# Substitutions in an antibody Fv against a Bacillus ArsR-type protein

The target was an HTH arsR-type domain-containing protein from Bacillus, or possibly one domain of it: MTMYKSEMKKSVITEEDVDMLKIMAHPIRLQIINELIQYKKCNVTQLMELLKIPQSIVSQHLSKMRGKVLKAERKGLEMYNYITNLKASQIVGILGL

The starting binder was an antibody Fv: VH: QVQLVQSGAEVKKPGSSVKVSCKASGGSLRRSRVNWVRQAPGQGLEWMGGIIPAFSNTNYAQKFQGRVTITADKSTSTAYMELSSLRSEDTAVYYCARKKYLLGTSAYAMDVWGQGTTVTVSS VL: QSVLTQPPSASGTPGQRVTISCSGSSSNIGSYAVNWYQQLPGTAPKLLIYDNNRRPSGVPDRFSGSKSGTSASLAISGLQSEDEADYYCAAEDTRSDATVFGGGIKLTVL

Structure prediction before any mutation:
């Protein structure tokens, strides 16, 4: 039996990567990530309109993702959310949302 | 394929205003920005501002803040750029361009450009 | 004055390789992908290279791009007379929340 060369790859799965995947694993959170990469950034009102979801639900999911896959920045009177994790963006791209 | 068609050339006097239109056809501006970029004779490209038609969010270059107004009409898929208090140095070709996230990359690029609108400001 | 710095002109002869440079800062090229635009005489710009080194459909493979740190390069191999144009680098900028352009490089094919 001829196996492919089984050289051990020097990649390490990090706790950060696992946490990112756990955080992403929700239909609403995947949709939020997709809209944030498409529009570059969105505030809560924009996400409510795009997803047809109540503000409290959007805010809850944003809170779960903050510091892991996204950050918020103040621009005038509004808080805008944007994706900070490139791997999260690439995964959503692979999913073809 | 999306195409951007701009309004025709204009000759304006100093102190007046100009409003250039940019109509999208053959596709949607969904998830897109419409940007305005001008080019004075013999000069480079200068970003003026943009709008996200879905939200009517605008962002203007500081140089043009207070003189430029960018709007969009979703029902006609048309964006507008209005520049007021015109001076001779505003003589340029004005372009609209669609800026869009390019799937599977990290790029936001102006992948479709209008043909340009020449604005001449002279007395 | 442009935010991104490009030399004002470059030249080459048919068949040669020409490299066009672009320099920026941590707030633009250091943070965002670089796009390149070609502007043929009398025409609107068109997207030539995106995401540092990718080519849109219809752009010949003799055009290539690269990025290192806060600098980017566009290379044109097998130079042809039809490549005579202005070339602009561009990137998003975190400080101004805008698209920033280079001053443009006029490429002459001798």
């Amino acid at each position: 039996m001829t196996m492919y060369k089984s050289e051990m790859k020097k990649s390490v799965i990090t706790e950060e990567d696992v946490d990112m995947l756990k955080i992403m694993a929700h239909p609403i959170r995947l949709q939020i990530i997709n809209e944030l990469i498409q529009y570059k950034k969105c505030n809560v009102t924009q996400l409510m309109e795009l997803l047809k979801i109540p503000q409290s639900i959007v805010s809850q999911h944003l809170s779960k993702m903050r510091g892991k896959v996204l950050k918020a920045e103040r621009k005038g009177l509004e808080m805008y959310n944007y994706i900070t994790n490139l791997k999260a963006s690439q995964i959503v791209g692979i999913l073809g949302l | 394929q999306v195409q951007l068609v701009q309004s025709g050339a204009e000759v304006k006097k100093p102190g007046s205003s100009v409003k250039v239109s940019c109509k999208a056809s053959g596709g949607s501006l969904r998830r897109s920005r419409v940007n305005w970029v001008r080019q004075a004779p013999g000069q480079g490209l200068e970003w003026m501002g943009g709008i996200i038609p879905a939200f009517s969010n605008t962002n203007y270059a500081q140089k043009f803040q207070g003189r430029v107004t960018i709007t969009a009409d979703k029902s006609t898929s048309t964006a507008y750029m209005e520049l007021s208090s015109l001076r001779s140095e505003d003589t340029a070709v004005y372009y609209c361009a669609r800026k869009k996230y390019l799937l599977g990359t990290s790029a936001y690029a102006m992948d479709v450009w209008g043909q340009g609108t020449t604005v001449t400001v002279s007395s | 004055q442009s935010v991104l710095t490009q030399p004002p002109s470059a030249s080459g002869t048919p068949g040669q390789r020409v490299t066009i440079s672009c320099s920026g800062s941590s707030s633009n090229i250091g943070s965002y992908a670089v796009n390149w635009y070609q502007q043929l005489p009398g025409t609107a710009p068109k997207l030539l290279i995106y995401d540092n080194n990718r080519r849109p459909s219809g752009v010949p493979d003799r055009f290539s791009g690269s990025k290192s740190g806060t600098s980017a390069s566009l290379a044109i191999s097998g130079l042809q007379s039809e490549d005579e144009a202005d070339y602009y680098c561009a990137a998003e900028d975190t400080r101004s929340d805008a698209t920033v352009f280079g001053g443009g490089i006029k490429l002459t094919v001798l």

Binder residues are marked HC (heavy chain) or LC (light chain), and numbering is sequential along each chain. All structures and effects described here were predicted by computation, and none was measured.

The site centered on target Tyr39, at the end of a helix, and target Lys40 in the following loop. HC Arg31, Ile52, Ala54 and Phe55 surrounded the tyrosine, while HC Arg33, HC Tyr108 and LC Tyr32 lay against the lysine. Salt bridges joined HC Arg31 to target Glu35, LC Glu92 to target Lys40, and LC Asp97 to target Lys41 and Lys75.

Each trial was made from, and compared with, the best design so far, called the template.

## Trial 1: HC Phe55 to Leu

HC Phe55 to Leu was strongly disfavored by the calculation. The CDR-H2 ring had rested on target Tyr39, Gln46 and Leu50. Leucine is also hydrophobic, though smaller, but the variant could not be placed reliably, so its contacts offered no explanation.

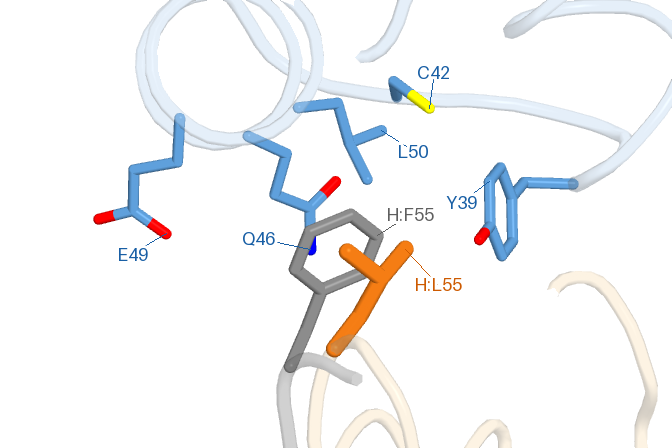
HC Phe55 to Leu, with the old side chain gray, the new one orange, and target Tyr39, Gln46 and Leu50 blue. Only one of the repeated predictions is pictured each time, with dashes for its possible hydrogen bonds; the text goes by what most predictions agree on, which may be fewer bonds.

## Trial 2: HC Phe55 to Leu, LC Tyr32 to Trp and LC Asp97 to Glu

Combining HC Phe55 to Leu with LC Tyr32 to Trp and LC Asp97 to Glu was predicted to diminish binding greatly. The LC substitutions enlarged a ring beside target Lys40 and lengthened the acid paired with target Lys41 and Lys75. They did not rescue the leucine variant, whose position remained uncertain.

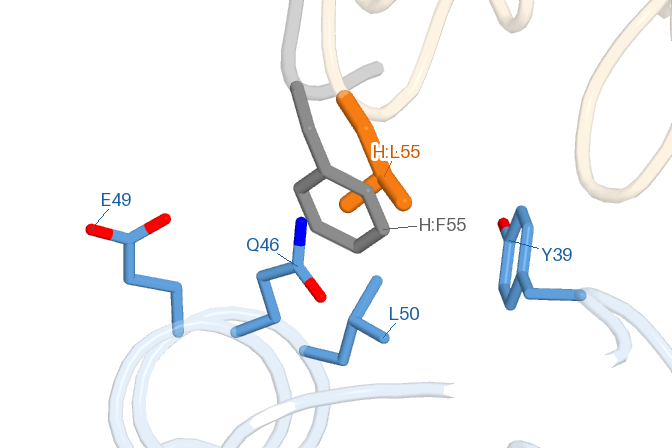
HC Phe55 to Leu near target Tyr39, Gln46, Glu49 and Leu50.

## Trial 3: HC Ile52 to Gln

HC Ile52 to Gln left predicted binding essentially unchanged. This CDR-H2 glutamine still touched target Tyr39 and added a hydrogen bond to its backbone. However, HC Arg33 lost its own bond to that backbone, and it and LC Tyr32 lost contact with target Lys40. Gains and losses may have canceled, and the template was retained.

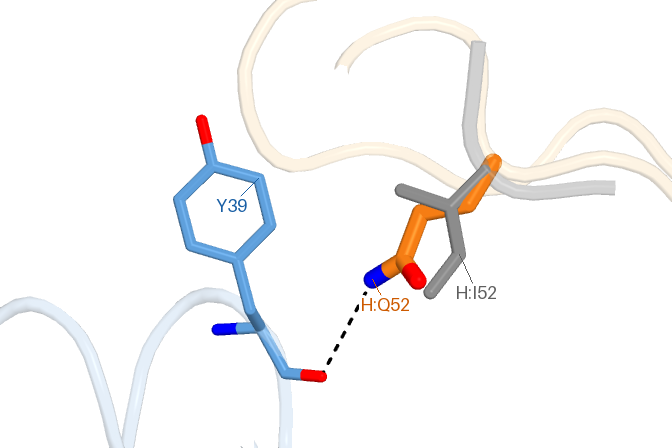
HC Ile52 to Gln beside target Tyr39.

## Trial 4: HC Arg31 to Lys and Ser106 to Leu

With HC Arg31 to Lys and Ser106 to Leu, the Fv was predicted to bind far more weakly. The CDR-H1 arginine had paired with target Glu35 and lain along Gln38 and Tyr39, whereas the CDR-H3 serine had no stable partner. Lysine keeps the charge but lacks arginine's flat guanidinium group. No dependable complex emerged, and this trial could not separate the two substitutions.

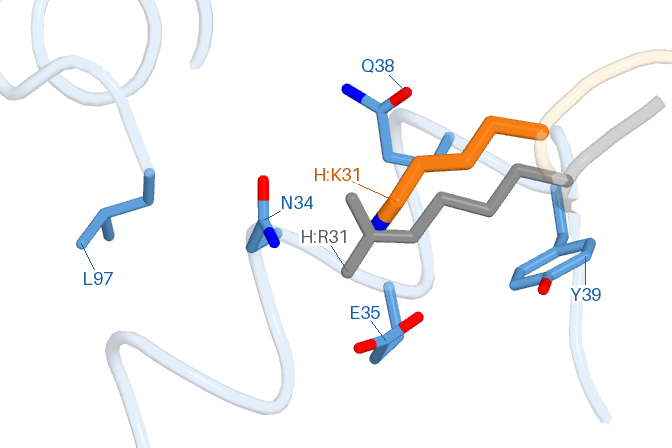
HC Arg31 to Lys near target Glu35, Gln38 and Tyr39.

## Trial 5: HC Arg31 to Thr, Asn59 to Gln and Tyr108 to Leu

The calculation strongly disfavored HC Arg31 to Thr, Asn59 to Gln and Tyr108 to Leu. HC Tyr108, in CDR-H3, had hydrogen-bonded to the backbone of target Ile37 and leaned on Lys40, while HC Asn59 had only grazed target Lys75. Losing the arginine or tyrosine seemed the likelier cause, though the new contacts were unresolved.

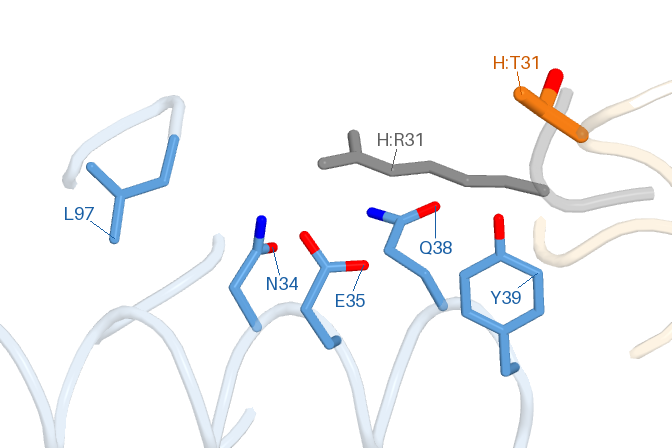
HC Arg31 to Thr, overlaid on the template's pose near target Glu35, Gln38 and Tyr39.

## Trial 6: HC Arg31 to Leu

On its own, HC Arg31 to Leu was predicted to diminish binding sharply, and no clear binding mode remained. Leucine cannot form a salt bridge with target Glu35, which suggested that hydrophobic bulk was a poor replacement for arginine here.

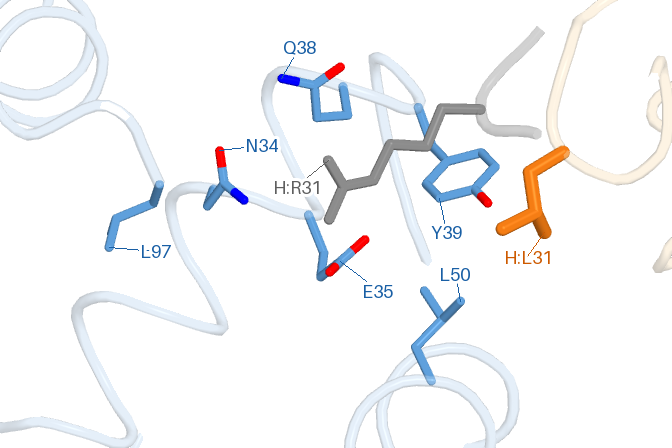
HC Arg31 to Leu, overlaid on the template's pose near target Glu35, Gln38 and Tyr39.

## Trial 7: HC Arg30 to Ser, Arg33 to Tyr and Phe55 to Tyr

HC Arg30 to Ser, Arg33 to Tyr and Phe55 to Tyr were together heavily disfavored by the calculation. HC Arg30 had brushed target Tyr39, and HC Arg33 had bonded to its backbone. The set removed positive charge from CDR-H1 and added a hydroxyl to the ring that had faced target Leu50. Without a reliable complex, the cause stayed open.

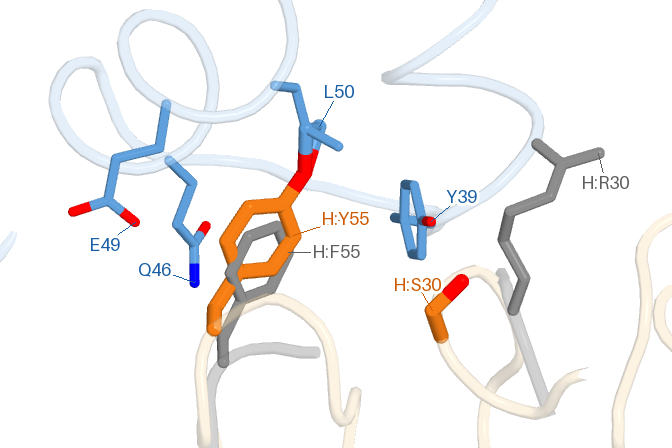
HC Phe55 to Tyr and Arg30 to Ser with target Tyr39, Gln46 and Leu50.

## Trial 8: HC Arg33 to Ser, Phe55 to Leu and Asn57 to Thr

The variant carrying HC Arg33 to Ser, Phe55 to Leu and Asn57 to Thr was predicted to bind more tightly and became the template. HC Leu55 kept the packing against target Tyr39, Gln46 and Leu50. HC Ser33 gave up the arginine's contacts, HC Thr57 merely skimmed target Gln46 where asparagine had hydrogen-bonded, and LC Asp97 lost its bridge to target Lys75.

These losses did not explain the gain. Since the same leucine was disfavored alone, its effect apparently depended on one or both accompanying substitutions.

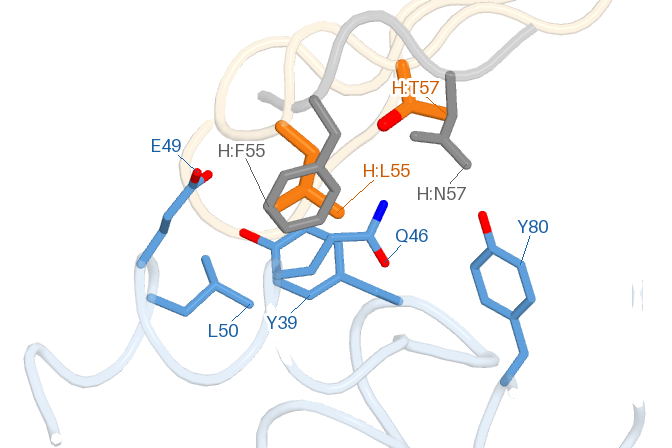
HC Phe55 to Leu and Asn57 to Thr near target Tyr39, Gln46 and Leu50.

## Trial 9: HC Tyr101 to His and Gly104 to Phe

HC Tyr101 to His and Gly104 to Phe, both in CDR-H3, were predicted to boost binding and were carried forward. The histidine stayed against target Ile37 but let go of Gln38. Where glycine had hardly reached target Gly93, phenylalanine covered Gly93 and Ile94. A helix glycine leaves room for a ring to lie close, which may have helped, although neither substitution was tested alone.

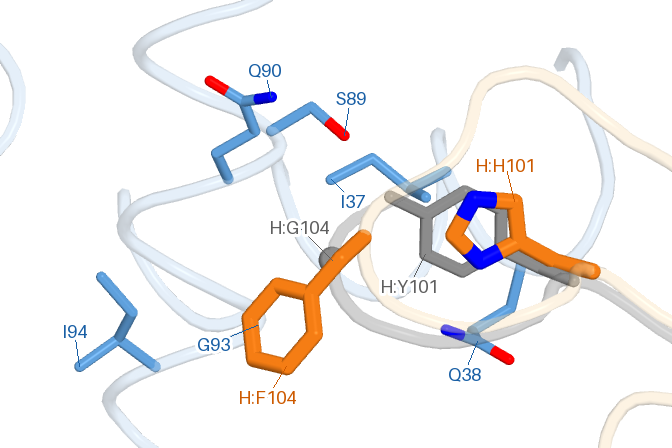
HC Tyr101 to His and Gly104 to Phe with target Ile37, Gln38, Gly93 and Ile94.

## Trial 10: HC Ser32 to Asn, Leu55 to Phe and Tyr108 to Thr

Much weaker binding was predicted for HC Ser32 to Asn, Leu55 to Phe and Tyr108 to Thr. The serine had made only glancing contact with target Tyr39, and the phenylalanine restored a starting residue. Threonine was probably too short to replace tyrosine against target Ile37 and Lys40, but the uncertain complex prevented assigning blame.

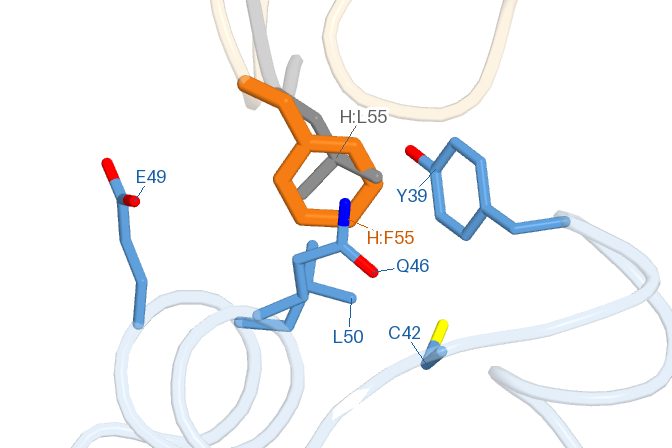
HC Leu55 to Phe near target Tyr39, Gln46 and Leu50.

## Trial 11: HC Tyr108 to Arg

HC Tyr108 to Arg was strongly disfavored by the calculation, leaving no trustworthy placement. It removed the side chain bonded to the backbone of target Ile37 and introduced positive charge at a position beside target Lys40. A need for tyrosine here would also fit the earlier leucine and threonine variants.

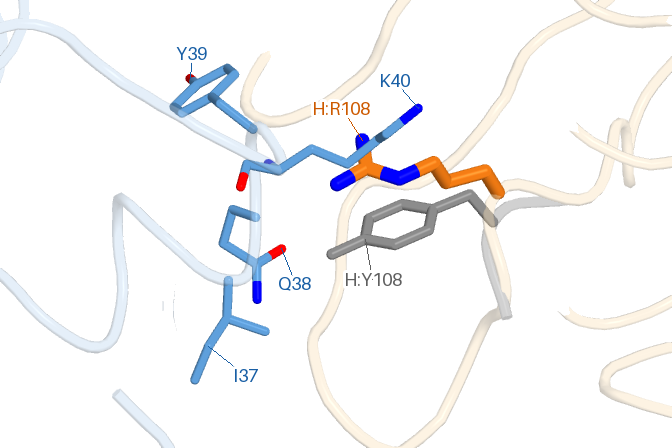
HC Tyr108 to Arg, overlaid on the template's pose near target Ile37 and Lys40.

## Trial 12: HC Arg31 to Leu

Repeated on the current template, HC Arg31 to Leu was predicted to diminish binding and was dropped. The arginine had bridged to target Glu35, contacted Gln38 and Tyr39, and bonded to the backbone of Leu97. Leucine retained only the Gln38 contact, and LC Asp97 lost a bridge it had formed with target Lys40. The penalty was milder than before, but again pointed to arginine's charge and reach.

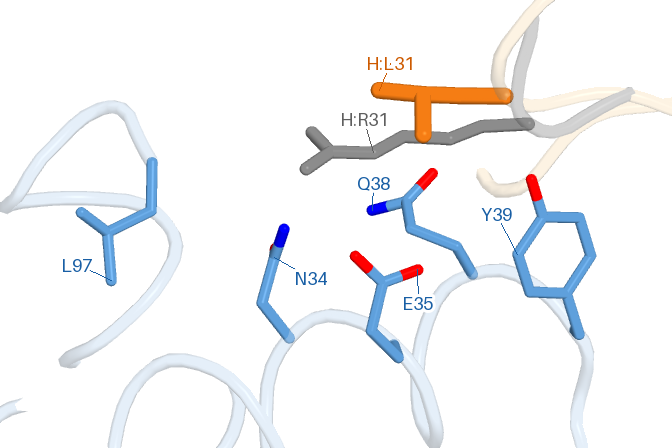
HC Arg31 to Leu with target Glu35, Gln38, Tyr39 and Leu97.

## Trial 13: HC Ala54 to Pro, Lys100 to Arg and Phe104 to Gly

After HC Ala54 to Pro, Lys100 to Arg and Phe104 to Gly, the Fv was predicted to bind more weakly, so the template stood. Proline touched target Leu50 instead of Tyr39, and neither residue at HC position 100 engaged the target steadily. Glycine gave up the ring's contacts with target Gly93 and Ile94, and HC Leu103 also left Gly93. New contacts from HC Leu55 to target Glu49 and HC His101 to target Gln38 apparently did not compensate.

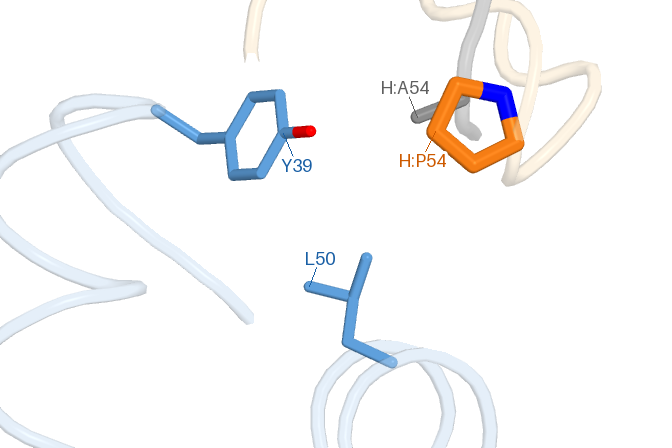
HC Ala54 to Pro near target Tyr39 and Leu50.

## Trial 14: LC Tyr32 to Glu

The calculation favored LC Tyr32 to Glu, which entered the template. This CDR-L1 position went from resting against target Lys40 to forming a salt bridge with it. LC Glu92 and Asp97 lost their bridges to that lysine, although Glu92 now packed against it. The placement of an acid may therefore have mattered more than the number of bridges.

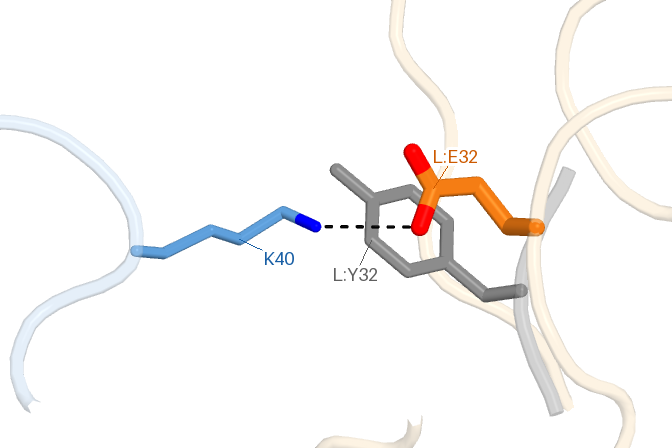
LC Tyr32 to Glu beside target Lys40.

## Trial 15: HC Ser106 to Leu

HC Ser106 to Leu was predicted to boost binding and was kept. Unlike serine, leucine reached target Leu86, and neighboring HC Thr105 gained a backbone hydrogen bond to target Ser89. Extending hydrophobic contact along this helix was a plausible cause. The result also cast suspicion on HC Arg31 to Lys in trial 4, although the templates differed.

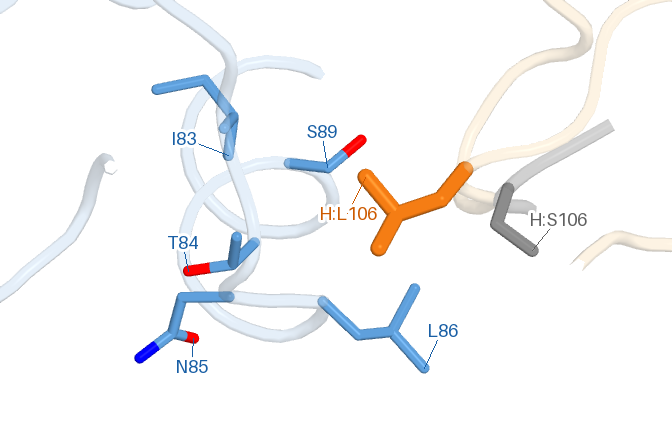
HC Ser106 to Leu near target Leu86 and Ser89.

## The final design

The best design came from trial 15: VH: QVQLVQSGAEVKKPGSSVKVSCKASGGSLRRSSVNWVRQAPGQGLEWMGGIIPALSTTNYAQKFQGRVTITADKSTSTAYMELSSLRSEDTAVYYCARKKHLLFTLAYAMDVWGQGTTVTVSS VL: QSVLTQPPSASGTPGQRVTISCSGSSSNIGSEAVNWYQQLPGTAPKLLIYDNNRRPSGVPDRFSGSKSGTSASLAISGLQSEDEADYYCAAEDTRSDATVFGGGIKLTVL

It carried HC Arg33 to Ser, Phe55 to Leu, Asn57 to Thr, Tyr101 to His, Gly104 to Phe and Ser106 to Leu, plus LC Tyr32 to Glu. It was predicted to bind far more tightly than the starting Fv, with a confidently modeled interface.

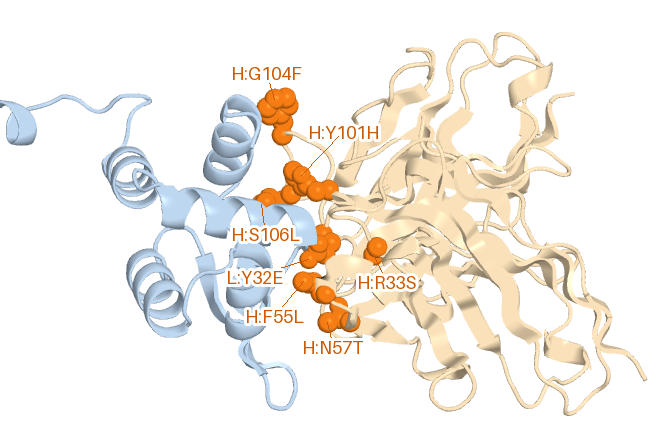
The final complex, with the target pale blue, the binder pale orange and the substituted side chains as orange spheres.

## What this target wants from a binder

The predictions favored arginine at HC position 31, facing target Glu35, and tyrosine at HC position 108, against target Ile37 and Lys40. Around target Tyr39 they supported the nonpolar HC Ile52, Ala54 and Leu55, although glutamine was tolerated at position 52 and the leucine was favored only alongside HC Ser33 and Thr57.

They also favored an acid at LC position 32 for target Lys40, with LC Asp97 retained opposite target Lys41. Hydrophobic CDR-H3 side chains suited the target helix running through Leu86, Gly93 and Ile94: leucine at HC position 106 and, less certainly, phenylalanine at HC position 104.

The calculations argued against replacing HC Arg31 or Tyr108, probably against stripping the ring from HC position 104, and against judging HC position 55 apart from its neighbors.